Side Chain Substitutions in a Nanobody Against a RelE/StbE Family Toxin

The target was an addiction module RelE/StbE family toxin: MPDLEWKARAIADRLTIVDYISDDNPDVAQAFKDEIESKASKLPENAKIYRPGRVDGTREMVVRANYIVVYAENSKVVTILRVLHAALQWP

The starting binder was a nanobody, numbered sequentially along its chain: QLQLVESGGGLVQAGGSLRLSCTASGSVRIWGWFRQGPGKEREFVAVIGLITGSTYYVDSVKGRFTISRDNAKNTLYLQMNSLKSEDTAVYYCAAASSINLYQGYWGKGTRVTVSS

Modelled complex:
Amino acid sequence: MPDLEWKARAIADRLTIVDYISDDNPDVAQAFKDEIESKASKLPENAKIYRPGRVDGTREMVVRANYIVVYAENSKVVTILRVLHAALQWP
Amino acid sequence: QLQLVESGGGLVQAGGSLRLSCTASGSVRIWGWFRQGPGKEREFVAVIGLITGSTYYVDSVKGRFTISRDNAKNTLYLQMNSLKSEDTAVYYCAAASSINLYQGYWGKGTRVTVSS
């Protein structure tokens, strides 16, 4: 079963989103943090479950309808690359 | 239009210290530092959130670099201690009015050179 790795930029993305949501509702921010960590932790069990992403070699997992987790996978590792608001122009 | 102006770069010997500053022309909620070394991609260094006060650092600078902000001066700092030759890079301040520093504003950068 592959390892799970978060790139530093993805951790920064997550912190940024949690900080943004906390301005409006700290409980919602905590729930988002818990959900994204939980969903990401399950990716090694079935890394190909989500469709290929807009960037070659990536896949995209939707979280709460308006956030996406961009990740890459191979037989050894699942790597979380970015966490983005779905309204952003990506790549 | 939000403008970011970095300062504090220069030439320093390995083991030395520098303090970078970034002054913003308007309100900033989320901002951080990136750097680009010779022949390398631009990489994340540190970020700080206004609301939570949370910070995060790339592993290579943890324990050596400290990000902070002075809201009265609308200024972001990066204190860089125990500098190494691999810290040689152009350092960029980045800020977001949205939740993605990648899609926000960038300064022109300030050059840091760490000599042996």

All structures and binding effects here were computed rather than measured, and they may be mistaken.

In the first round, I to S at position 51, A to S at position 96 and I to P at position 99 left the binder's predicted stickiness about the same. Serine 51 kept the backbone hydrogen bond to target D19 and added a hydrogen bond to target D23, but lost some packing. Proline 99 reached only target Y20, whereas isoleucine had also touched I17 and H85. Position 96 had no lasting contact in either form. The starting design remained the template, the best design so far and the basis for the next round.

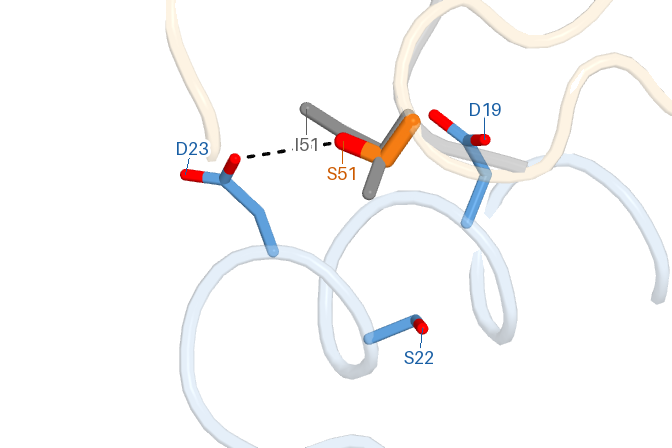
I to S at position 51 near target D19, S22 and D23, with the old side chain gray, the new one orange and target residues blue. The close-ups each come from a single predicted structure, whose polar contacts are dashed; a bond that most other predictions lack is treated as absent in the text.

It was I to S at position 51 alone that was evaluated next, and the result was predicted to bind about as tightly as the template. Serine again held target D19 through the backbone, trading packing against that residue for a hydrogen bond to target D23. This polar stretch of helix seemed to accept a small hydroxyl group as well as a hydrocarbon. The template was unchanged.

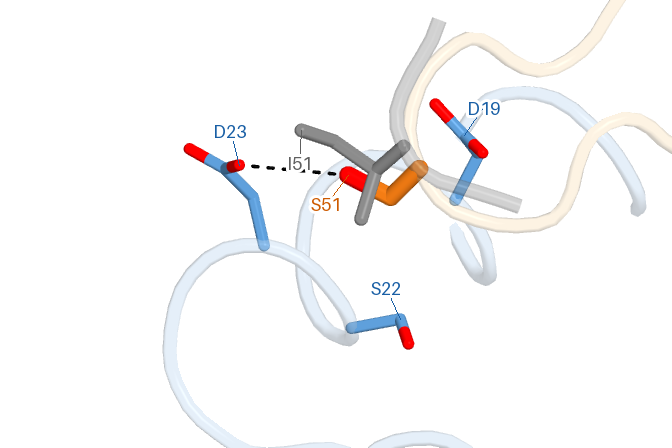
I to S at position 51, beside target D19, S22 and D23.

Upon substitution of R to K at position 29, I to S at position 51 and I to P at position 99, the complex was predicted to form more readily. Arginine 29 had rested against target Y20 and D23, while lysine made a salt bridge with D23. This time serine 51 and proline 99 preserved the contacts of the isoleucines they replaced. The charge pair may have helped, but the lysine was not tested alone. All three substitutions entered the template.

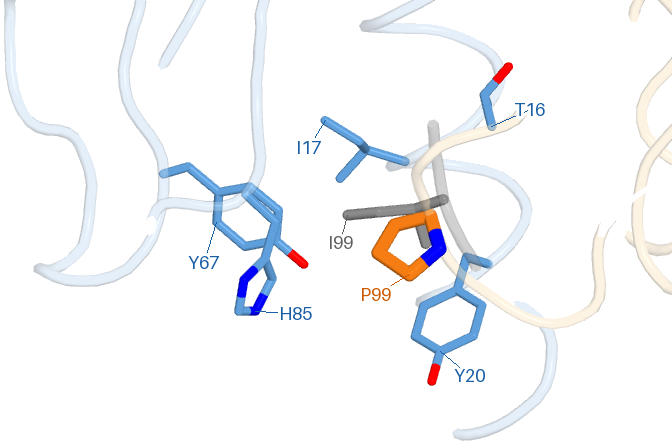
I to P at position 99, with target T16, I17, Y20 and H85.

In the fourth round, T to N at position 52 rendered the binder far less sticky in the prediction. Threonine had packed against target D19 and hydrogen-bonded to it through both backbone and side chain. With asparagine, the binder could not be placed reliably on the target. Asparagine can also form hydrogen bonds, so the exact position of threonine's hydroxyl probably mattered. Threonine stayed.

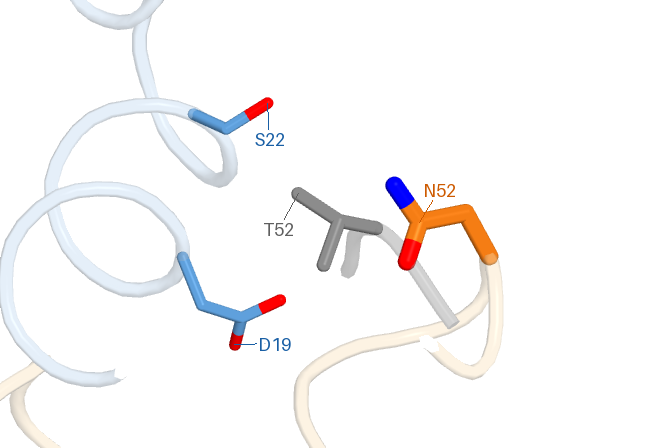
T to N at position 52, laid onto the earlier design's pose near target D19 and S22.

The substitution evaluated next was I to S at position 30, and it gave a binder predicted to be tighter than the template. Isoleucine had touched target T16 and D19. Serine touched only T16, and binder P99 gained a backbone hydrogen bond to that same threonine. The smaller side chain may have let the neighbouring loop settle against the helix. Serine 30 was carried forward.

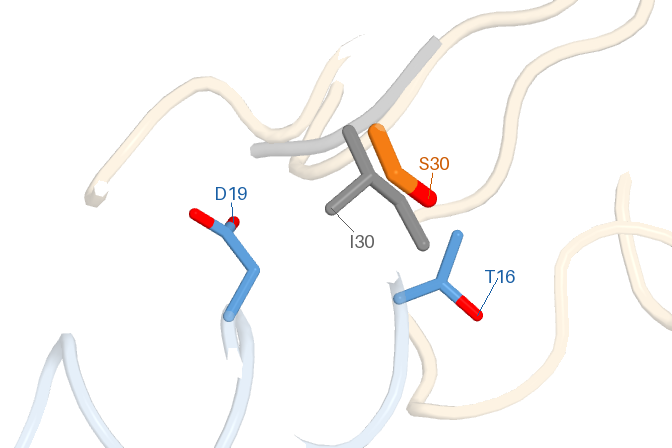
I to S at position 30, with target T16 and D19.

Upon substitution of A to S at position 96, the modelled complex formed more readily. Neither residue made steady contact with the target. Elsewhere, binder K29 lost its salt bridge with target D23, and binder P99 lost contact with target H85, so the contacts did not explain the gain. The substitution, which had been part of a neutral combination in the first round, joined the template.

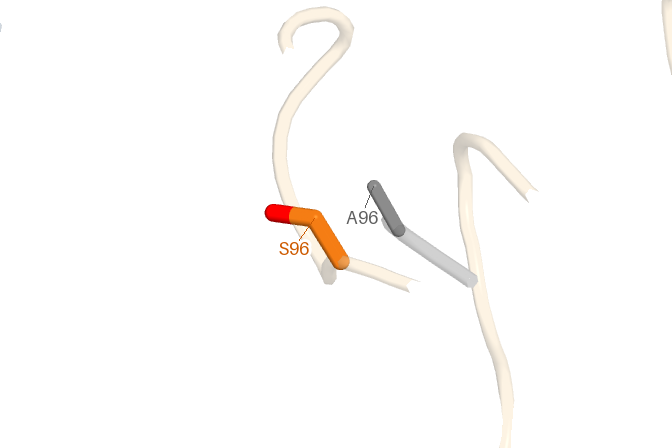
A to S at position 96, with no target residue close enough to be drawn.

In the seventh round, S to G at position 54, P to T at position 99 and Y to N at position 102 made the binder far less sticky by prediction. Binder Y102, which had touched target R9 in the starting design, lay in the template along the target loop from L88 to P91 and hydrogen-bonded to the P91 backbone. Asparagine instead met target R82, L84 and H85, while binder N100 lost its hold on that strand.

Glycine 54 gave up target L15, and threonine 99 kept none of proline's contacts with target T16, I17 and Y20. New contacts from binder S30 and L101 evidently did not compensate. No single substitution could be blamed, and none was kept.

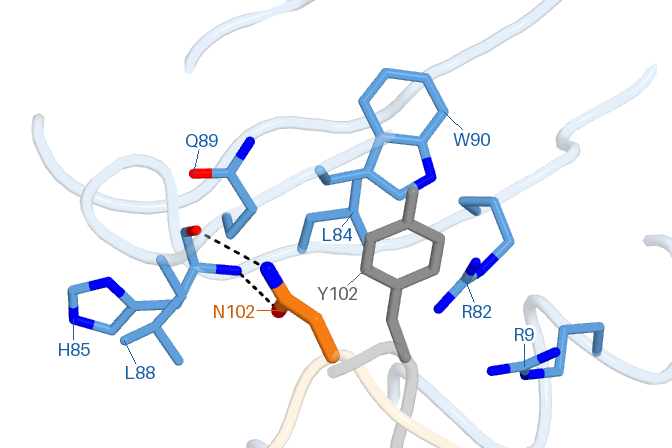
Y to N at position 102, with target R82, L84, H85, L88 and W90.

It was L to I at position 50, G to D at position 53 and Y to R at position 56 that were evaluated together, and the predicted binding was far looser than the template's. Leucine 50 had made a backbone hydrogen bond to target D19, glycine 53 had grazed that residue, and tyrosine 56 had covered target A8 and I11. No dependable arrangement of the new complex emerged. An acid near target D19 or a charge on the nonpolar patch could each have been costly. The set was dropped.

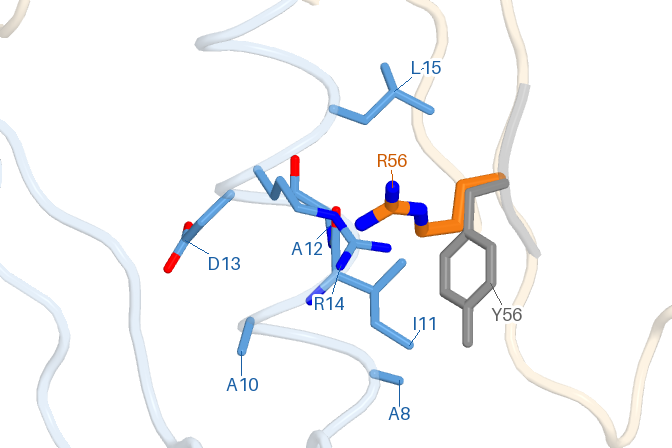
Y to R at position 56, laid onto the earlier design's pose near target A8, I11 and L15.

Upon substitution of S to Y at position 30, V to T at position 47 and T to Q at position 52, the complex was predicted to form far less readily, and its geometry was uncertain. Judging from the old contacts, tyrosine may have crowded target T16, threonine brought a hydroxyl to the nonpolar target A12 and L15, and glutamine removed one from beside target D19. These effects could not be separated, and the template stood.

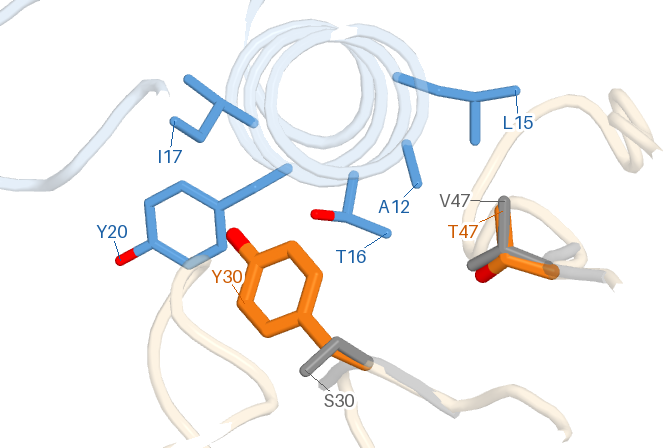
V to T at position 47 and S to Y at position 30, laid onto the earlier design's pose near target A12, L15 and T16.

In the tenth round, S to R at position 51, P to L at position 99 and Y to R at position 102 sharply reduced predicted stickiness. Arginine 51 gained a salt bridge with target D23, but leucine 99 lost the backbone hydrogen bond to target T16. Arginine 102 left the target loop and only brushed target R9, and binder N100 lost its hydrogen bonds to the target strand. A new charge pair apparently could not repay those losses, and nothing was kept.

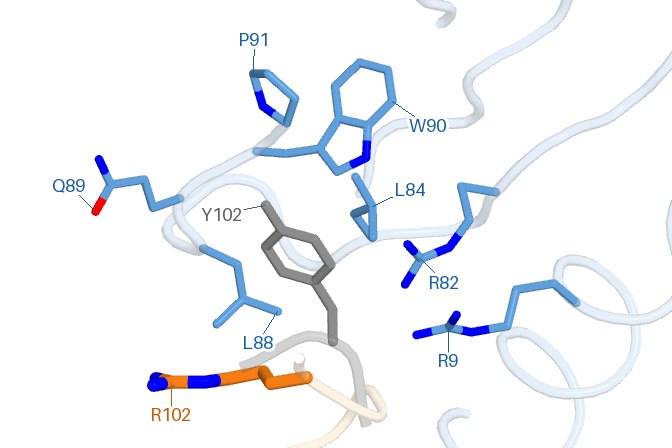
Y to R at position 102, with target R9, L88, Q89, W90 and P91.

Next to be evaluated was G to A at position 49, and the resulting binder was predicted to be looser than the template. Alanine pressed against target L15 and D19, which glycine had scarcely reached. However, binder S51 and T52 lost packing against target D23 and D19 respectively, and binder Y102 lost its hydrogen bond to target P91. The added methyl group probably acted as a wedge in a close fit. Glycine was retained.

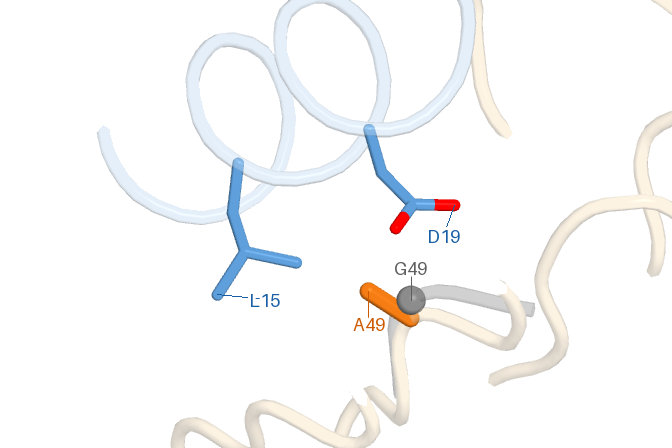
G to A at position 49, with target L15 and D19.

Upon substitution of V to K at position 47, S to Q at position 54 and N to T at position 100, the computed complex formed far less readily, with no trustworthy placement of the binder. Valine 47 had sat against target A12 and L15, a patch likely to disfavor lysine's charge, and serine 54 had also touched L15. Asparagine 100 had packed against target I17, L84 and L88 and hydrogen-bonded to the backbone of target V83 and H85, which the shorter threonine might not reach. All three substitutions were discarded.

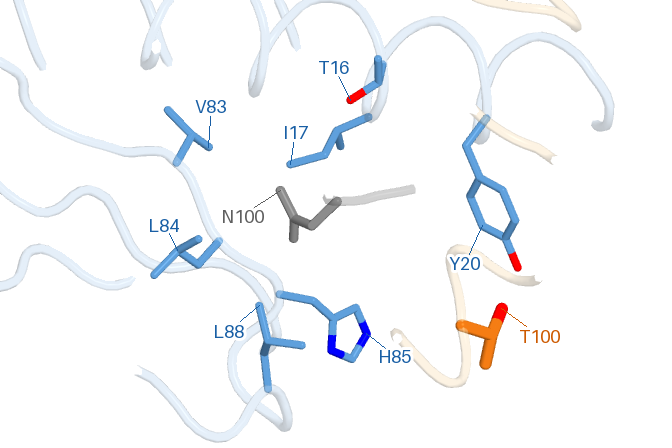
N to T at position 100, laid onto the earlier design's pose near target I17, V83, L84 and H85.

In the thirteenth round, S to T at position 54 rendered the binder neither appreciably more nor less sticky in the prediction. Both side chains lay against target L15, suggesting room for an extra methyl group but little reward for it. The template kept serine.

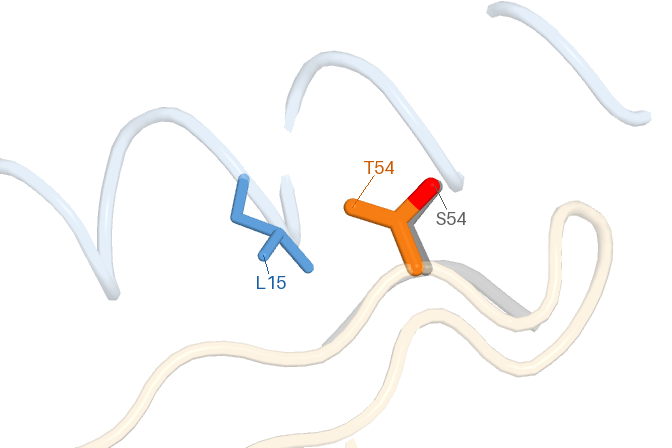
S to T at position 54, beside target L15.

It was P to S at position 99 that was evaluated next, and the binder was expected to hold the target more loosely than the template did. Serine still touched target I17 and Y20 but lost the backbone hydrogen bond to T16. Binder N100 lost packing against target L84, as did binder Y102 against target L88 and W90, although binder K29 regained its salt bridge. Proline's ring restricts the backbone and may have held this whole binder loop in shape. Proline stayed.

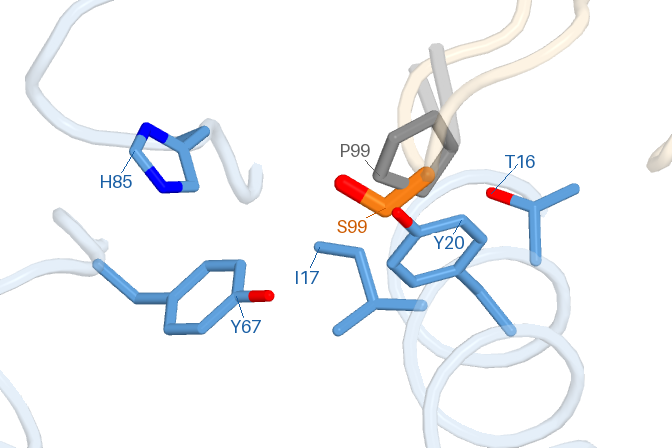
P to S at position 99, with target T16, I17, Y20 and H85.

Upon substitution of P to V at position 99, the complex was predicted to form less readily. Valine touched target Y20 and H85 but lost I17 and the hydrogen bond to T16, and binder Y102 slipped off target L88. Since a nonpolar residue of similar size also fell short, proline's contribution probably lay in its shape and backbone restraint. The template was unchanged.

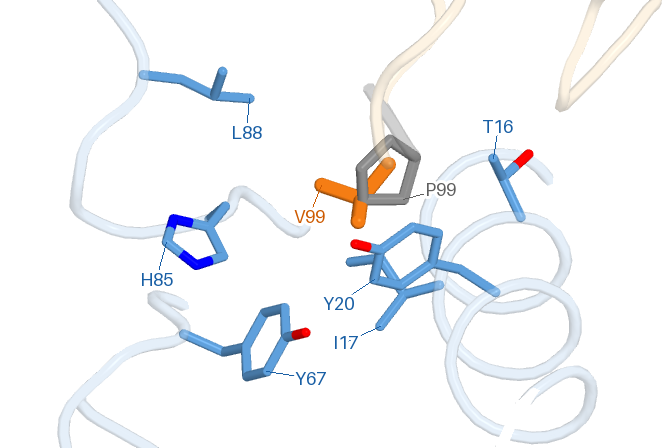
P to V at position 99, with target T16, I17, Y20, H85 and L88.

In the sixteenth round, S to K at position 51, T to Y at position 52 and Y to Q at position 56 left the binder far less sticky by prediction. The old residues had held target D19 and D23 at one end of the helix and A8 and I11 at the other, while the new contacts could not be established. Replacing threonine 52 had been very costly before, making it a plausible but unproven cause. The set was not adopted.

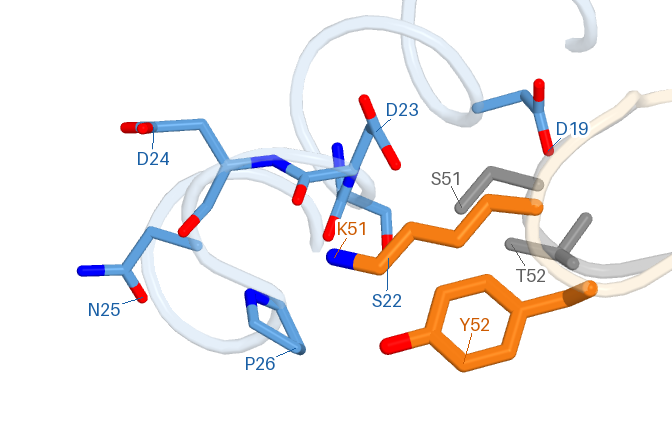
T to Y at position 52 and S to K at position 51, laid onto the earlier design's pose near target D19, S22 and D23.

Evaluated next were S to R at position 30, S to K at position 51 and L to K at position 101, and the predicted binding was far looser than the template's. Serine 30 had touched target T16, serine 51 had held target D19 and D23, and leucine 101 had skimmed target R9. The variant found no convincing way to sit on the target. Positive charges might seem suited to an acidic helix, but these long side chains may have crowded it or repelled target R9. None was kept.

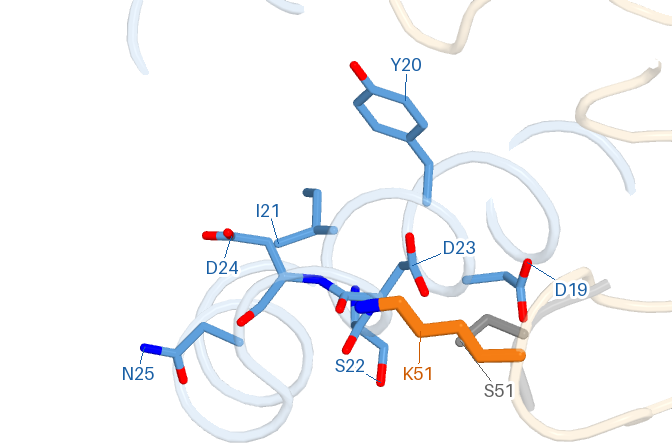
S to K at position 51, laid onto the earlier design's pose near target D19, S22, D23 and D24.

Upon substitution of T to Q at position 52, the complex was predicted to form far less readily. Glutamine kept the backbone hydrogen bond to target D19 but lost the side chain's hydrogen bond and packing there, leaning on target S22 instead. Binder S51 picked up some packing against target D19. Together with the asparagine result, this suggested that an amide could not replace threonine's closely held hydroxyl. Threonine was retained.

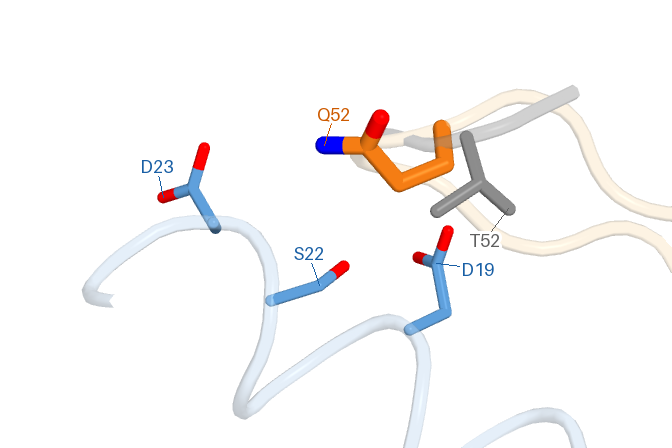
T to Q at position 52, with target D19, S22 and D23.

The best design overall was the template from the sixth round, carrying R to K at position 29, I to S at positions 30 and 51, A to S at position 96 and I to P at position 99. It was predicted to bind far better than the starting design, with moderate confidence in its modelled interface.

Its sequence was: QLQLVESGGGLVQAGGSLRLSCTASGSVKSWGWFRQGPGKEREFVAVIGLSTGSTYYVDSVKGRFTISRDNAKNTLYLQMNSLKSEDTAVYYCAASSSPNLYQGYWGKGTRVTVSS

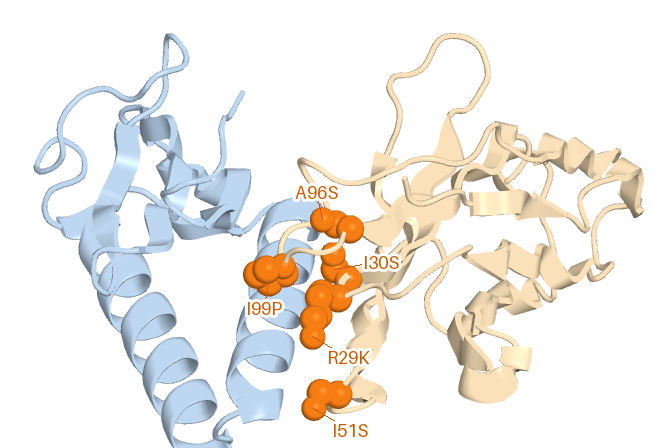
The whole final complex, with the target pale blue, the binder pale orange and the side chains that differ from the start as orange spheres.

The predictions favored a binder that held both the target's helix and its nearby strand and loop. Target D19 was gripped by the backbone of binder positions 50 to 52 and by the hydroxyl of threonine 52, with glycine at 49 and serine at 30 apparently allowing a close approach. Binder F44, V47 and Y56 supplied nonpolar or aromatic cover for target A8, I11, A12 and L15. Proline was preferred at 99, while binder N100 offered an amide to the target strand's backbone and binder Y102 an aromatic ring to the target loop. Apart from proline, the residues in these last two groups were never varied alone, so their roles were less certain. Serine at 96 helped without a visible contact, and positions 51 and 54 tolerated some variation.

The predictions disfavored amides at 52, added bulk at 49 and the loss of proline 99 from the improved template. They also disfavored combinations that put polar groups on the nonpolar patch or long, charged side chains into the interface, even where a new salt bridge formed.